Researcher: A tryptophan stands out on one strand of our target, molybdopterin-guanine dinucleotide biosynthesis protein MobB from Pseudomonadota, with several side chains of a 75-residue minibinder gathered around it.

The target sequence is: MNTPDNTAGQPPEKSPRVFGFSGTSGSGKTTLVEQVIPRLIARGWKVSLIKHAHHGFDLDTPGKDSYRHREAGCGEVMVTCGSRWALMHELRNEAEPSLAEHLARFAPCDLVLVEGFKQEAIPKIEVYRAANGKAPLYPENTHIVAVATDSPVQTTLPVLDVNDAEAVAAFVMDYFKHPQR

The starting binder is: GAADRPPRRVEVLVAYRLPPGATSVDFDAIGAFVEEALREAGLDDPDNEVTVYTNEYAPDEPLPDPAEMRERLRR

In silico complex, binder last:
Amino acid sequence: MNTPDNTAGQPPEKSPRVFGFSGTSGSGKTTLVEQVIPRLIARGWKVSLIKHAHHGFDLDTPGKDSYRHREAGCGEVMVTCGSRWALMHELRNEAEPSLAEHLARFAPCDLVLVEGFKQEAIPKIEVYRAANGKAPLYPENTHIVAVATDSPVQTTLPVLDVNDAEAVAAFVMDYFKHPQR
Amino acid sequence: GAADRPPRRVEVLVAYRLPPGATSVDFDAIGAFVEEALREAGLDDPDNEVTVYTNEYAPDEPLPDPAEMRERLRR
């Protein structure tokens, strides 16, 4: 029994664990992700998040507490504000990078959370609230490995309390502690 | 012309530090920050395809040097 922590063979440190959150609009998916991240960080995990926007961002009411730092260079701009900065870069006219290529571009981390990449074949939790009035995703999406919900559901998948971000964070961490051979 | 080009594809790398004692990340504030950065760069065209990567840091953790992260974006 010599497989604790999967240290044998020294797995590539450049390939972080990847886990998704899915849910229909109004399900509370974003709120849950906001609450899960600090709990993972408190447990010592380095966490990154990937979001994809199909139609651009809503520009109606931007925040204004920014301190700006600009650098010369086409399509590269850095904006800073106290506890954060953003660096943007226009991609060349090549094919969209694969998920693996995206992951290789960031600082080393233990876990990448993915929000909004509905078609990616990654393990994910569905966030479901019956009051939202929309059908759950898990009957049709085989990559959903658990349901975080406030409602009764008919499933053999693990069911988590959507209002218990600690339990959800624990599930995500435990998901990666018991790899199959 | 720009009008004849396919939609531009943009990567936005964000590093942020959680406030001490935070139980939640403020995604609305991060989103507003990203929108401002896109507008500043002239990349806020609604037809552009944007992928946002955020790196989250503990309250006492130093943020990474953006110059080093730029090299990662350039491959």

How do they meet?

Modeller: All structures and binding effects here are computed, not measured. The binder's first strand pairs with the target strand carrying that tryptophan, W85, and its second pairs with target residues V47 to A53. Two helices and the loops add side-chain contacts.

Researcher: The first trial is L13M. Binder L13, in the first strand, rests on target W85 and pairs its backbone with L87. What happens?

Modeller: Predicted affinity is about level, so the starting design stays. Methionine keeps both contacts and reaches target R105, but some packing elsewhere is lost.

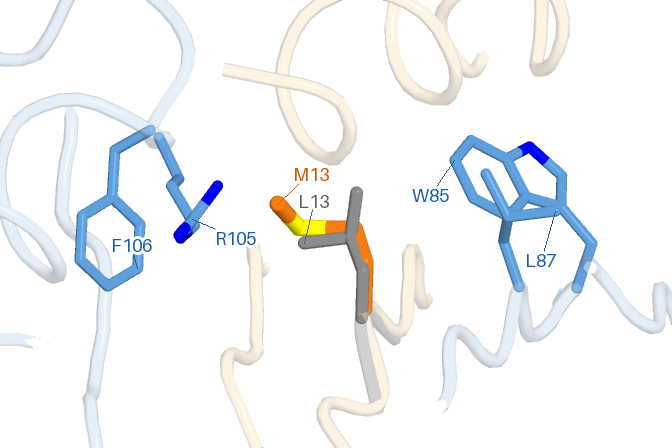
L13M, with the old side chain gray, the new one orange, and target W85, L87 and R105 blue. The close-ups each come from a single predicted structure, whose polar contacts are dashed; the text counts only contacts that most of the models share.

Researcher: What about E36K with R75Q? Binder E36, in the first helix, grazes target G63, and the terminal R75 grazes target R105.

Modeller: Computed binding hardly moves, and neither edit is kept. Neither new side chain makes a lasting target contact, which probably explains it.

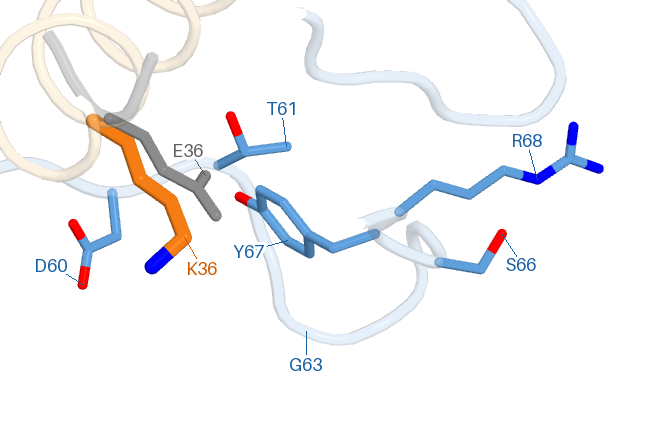
E36K near target G63, S66 and Y67.

Researcher: And S24R with T54V? Binder loop residue S24 brushes target E34, Q35 and P38, while T54, in the second strand, pairs with the backbone of target L49.

Modeller: The pair is expected to help, and gives the best design so far. Arginine lies along target E34 and Q35, forming a salt bridge with E34. Valine keeps the pairing and adds nonpolar contact with target L49 and F57. Either edit could account for the gain.

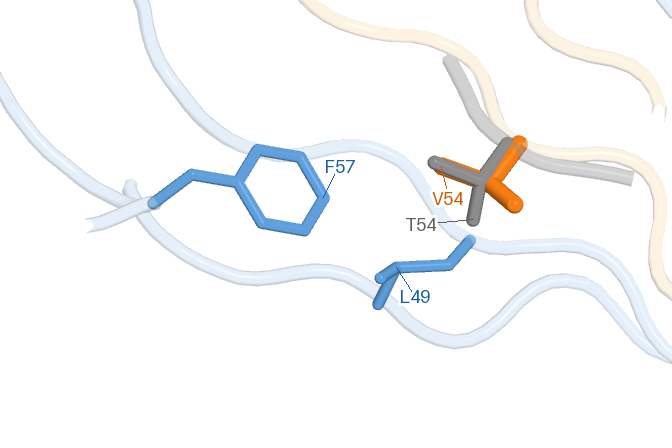
T54V beside target L49 and F57.

Researcher: G31P changes a glycine in the binder's first helix that skims target F57, D58 and L59. How does it fare?

Modeller: Predicted affinity falls sharply, and the edit is dropped. The binder cannot be placed reliably, so there are no contacts to read. Proline lacks the backbone hydrogen a helix needs and probably distorts this one.

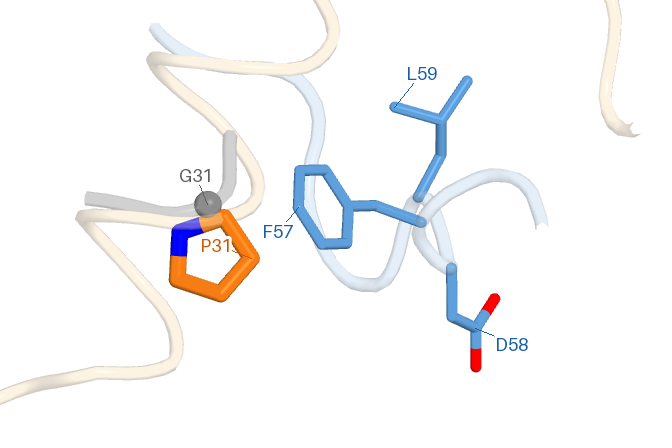
G31P near target F57, D58 and L59.

Researcher: What does F27L do? Binder F27, in the same helix, sits against target T30, V33, E34, I37, L49 and F57.

Modeller: The modelled interaction gets weaker, so F27 stays. Leucine retains target T30, E34 and L49 but loses the rest, suggesting it is too small for this largely nonpolar pocket.

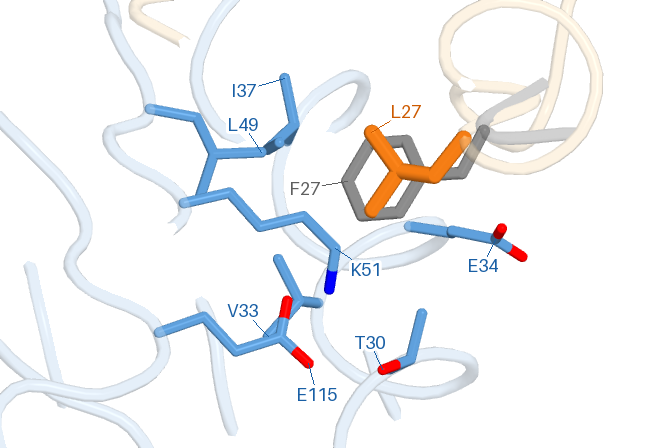
F27L among target T30, V33, E34, I37 and L49.

Researcher: And N55Q? Binder N55, in the second strand, hydrogen-bonds to target S48.

Modeller: It is predicted to bind about as well, and is not adopted. Glutamine keeps that bond, touches target F106 and A107, and bonds to the A107 backbone. These extra contacts bring no evident benefit.

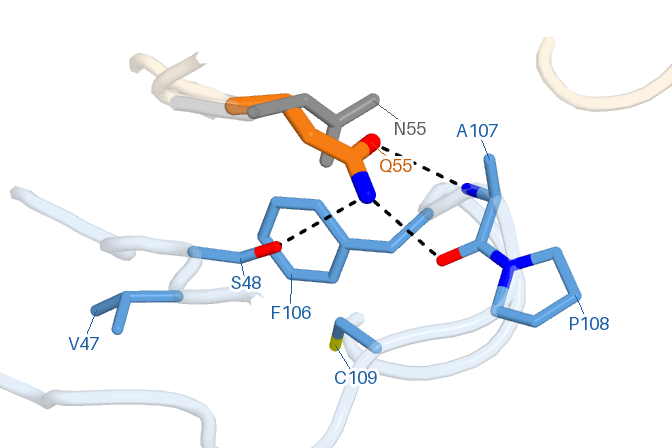
N55Q beside target S48, F106 and A107.

Researcher: Next comes E36I with Y53D. In the best design so far, binder E36 hydrogen-bonds to target Y67. Binder Y53, in the second strand, covers target I50, H102, R105 and F106, and bonds to H102.

Modeller: Computed binding goes down, and both edits are discarded. Isoleucine meets target V79 instead. Aspartate still bonds to target H102 and touches F106, but leaves I50 and R105. A short, charged group may suit that patch poorly, though its effect is not isolated.

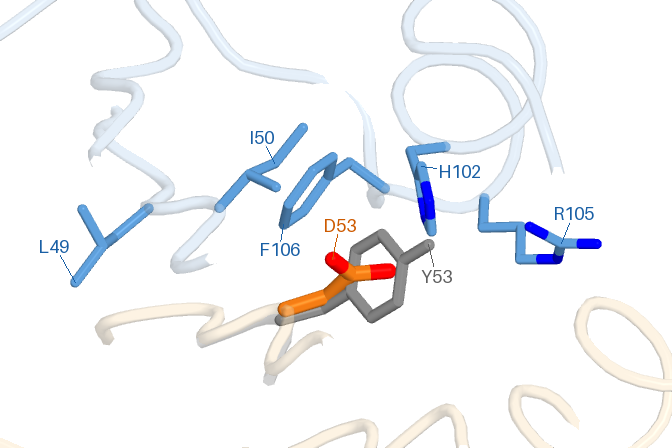
Y53D against target I50, H102, R105 and F106.

Researcher: What about A37L? Binder A37, in the first helix, contacts target V79 and M88.

Modeller: Predicted affinity rises, making this the best design so far. Leucine spans target E76, M78, A86 and M88. It probably fills space over the target's sheet that alanine leaves empty.

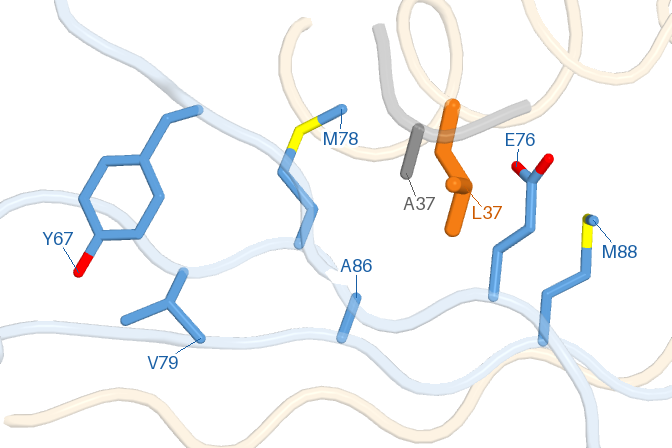
A37L over target E76, M78, A86 and M88.

Researcher: How about T23S with F27Y? The backbone of binder loop residue T23 bonds to target R39, and binder F27 occupies the pocket by target V33, I37 and L49.

Modeller: This is expected to hurt a great deal, so neither is kept. Serine preserves the backbone bond, while tyrosine keeps most pocket contacts but loses target I37. Burying its hydroxyl may be costly, but the contacts alone do not explain so large a drop or separate the edits.

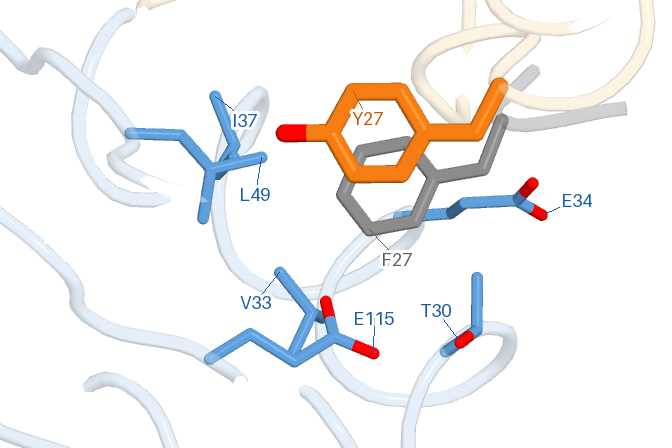
F27Y among target V33, E34, I37 and L49.

Researcher: And L37F with E56K? Binder L37 lies on target E76, M78, A86 and M88. Binder E56, in the second strand, touches target I37 and pairs with V47.

Modeller: The modelled interaction gets much weaker, and the pair is set aside. Phenylalanine loses target E76 and M78, and lysine loses the backbone pairing. An ill-fitting ring, a loosened strand end, or both may be responsible.

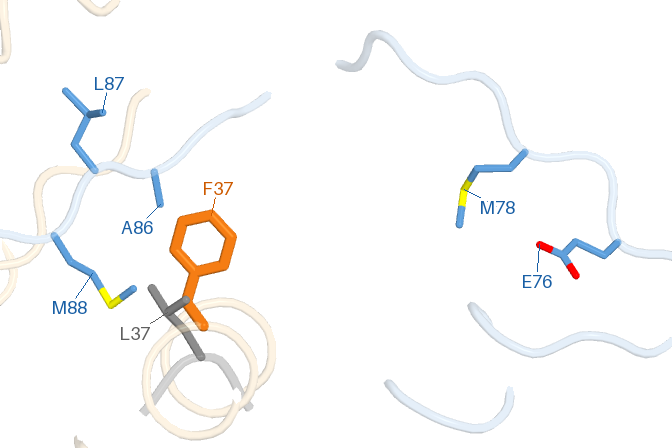
L37F over target E76, M78, A86 and M88.

Researcher: What of P46N with R70Y? Binder loop residue P46 lightly touches target H55 and G56. Binder R70, in the second helix, forms a salt bridge with target E71 and rests on L87.

Modeller: That design is predicted to bind worse and is not carried forward. Asparagine has no stable target contact, and tyrosine touches target C74 and L87 without the salt bridge. Losing either the charge pair or proline's rigidity could matter.

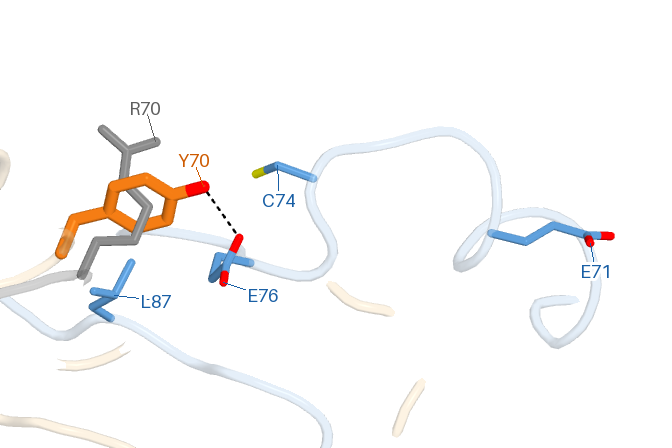
R70Y near target E71, C74 and L87.

Researcher: L13M comes up again, now alongside S24R, A37L and T54V. Binder L13 still contacts target W85 and L87.

Modeller: Here predicted affinity falls, so leucine remains. Methionine again adds target R105, while the binder's second strand loses packing with target A53 and a bond to H52. The edit's effect seems to depend on the surrounding design, as its own contacts do not explain the difference.

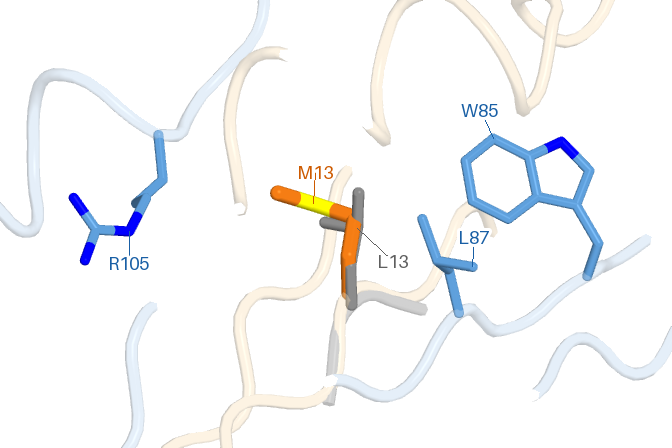
L13M beside target W85, L87 and R105.

Researcher: And L13V with L18N? Binder L13 has those same contacts, and loop residue L18 leans on target P38 and I41.

Modeller: Computed binding goes down steeply, and both are dropped. Valine preserves the contacts at position 13, whereas asparagine only grazes target I41. Lost nonpolar cover on that target helix is the likelier cause, though valine may contribute.

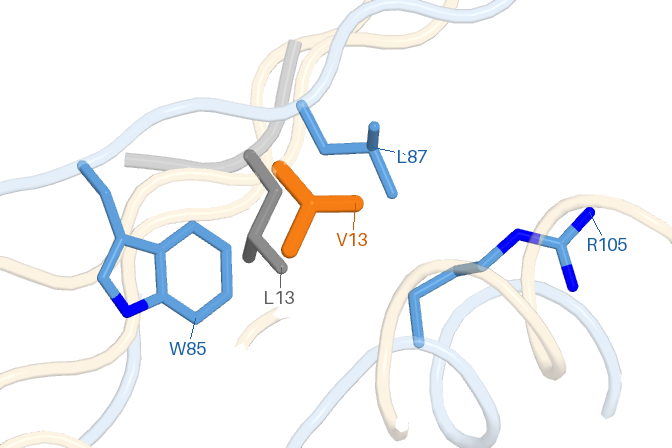
L13V beside target W85, L87 and R105.

Researcher: What about L13Q with Y53L? Binder L13 rests on target W85, and binder Y53 on target I50, H102 and F106.

Modeller: Predicted affinity is essentially unchanged, so the best design so far stands. Glutamine keeps the backbone pairing but leaves target W85. Leucine holds target I50 and F106 without the H102 bond. Both lost contacts may be dispensable, unless the edits offset each other.

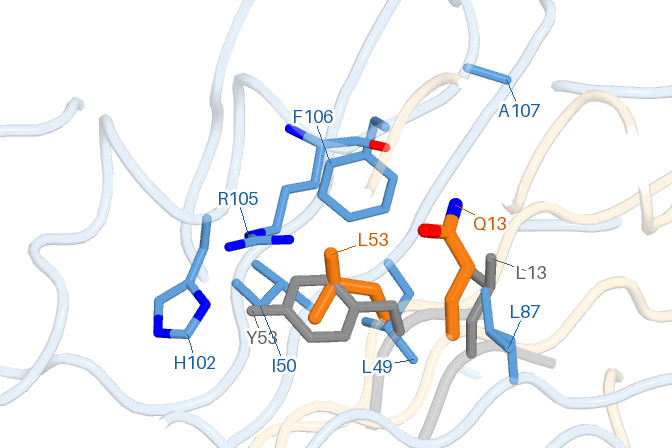
Y53L and L13Q with target I50, L87, H102 and F106.

Researcher: And Y53L with E56F? Binder Y53 sits as before, and E56 touches target I37 and pairs with V47.

Modeller: The modelled interaction gets stronger, and both edits are kept. Leucine contacts target I50, H102, R105 and F106. Phenylalanine retains the pairing and spreads across target I37, I41, V47, S48 and L49. Filling that nonpolar groove plausibly drives the gain, although E56F is never tried alone.

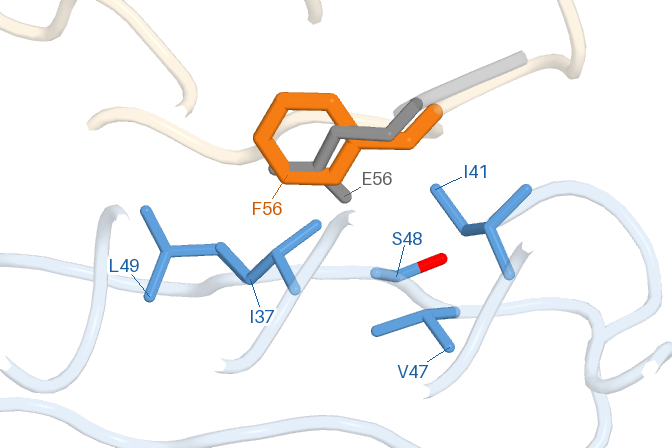
E56F against target I37, I41, V47, S48 and L49.

Researcher: Which design is best overall?

Modeller: The one carrying S24R, A37L, Y53L, T54V and E56F, which is predicted to bind far better than the start.

Its sequence is: GAADRPPRRVEVLVAYRLPPGATRVDFDAIGAFVEELLREAGLDDPDNEVTVLVNFYAPDEPLPDPAEMRERLRR

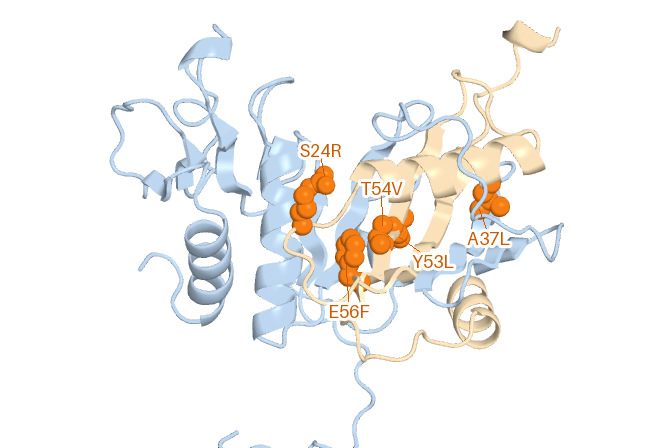
The final complex, with the target pale blue, the binder pale orange, and side chains that differ from the start as orange spheres.

Researcher: So what does this target want from a binder?

Modeller: The predictions favor two paired strands, binder residues 9 to 17 and 50 to 56, surrounded by well-fitted nonpolar side chains. The clearest cases are binder F27, in the pocket by target V33, I37 and L49, and binder L37, over target M78 and M88. Paired edits also support, on the binder, leucine at 18, leucine or tyrosine at 53, valine at 54, phenylalanine at 56, and arginine at 24 facing target E34.

The predictions argue against proline at binder position 31 and shrinking F27 to leucine. Less certainly, because the edits come in pairs, they disfavor asparagine at 18, tyrosine at 27 or 70, phenylalanine at 37, aspartate at 53 and lysine at 56.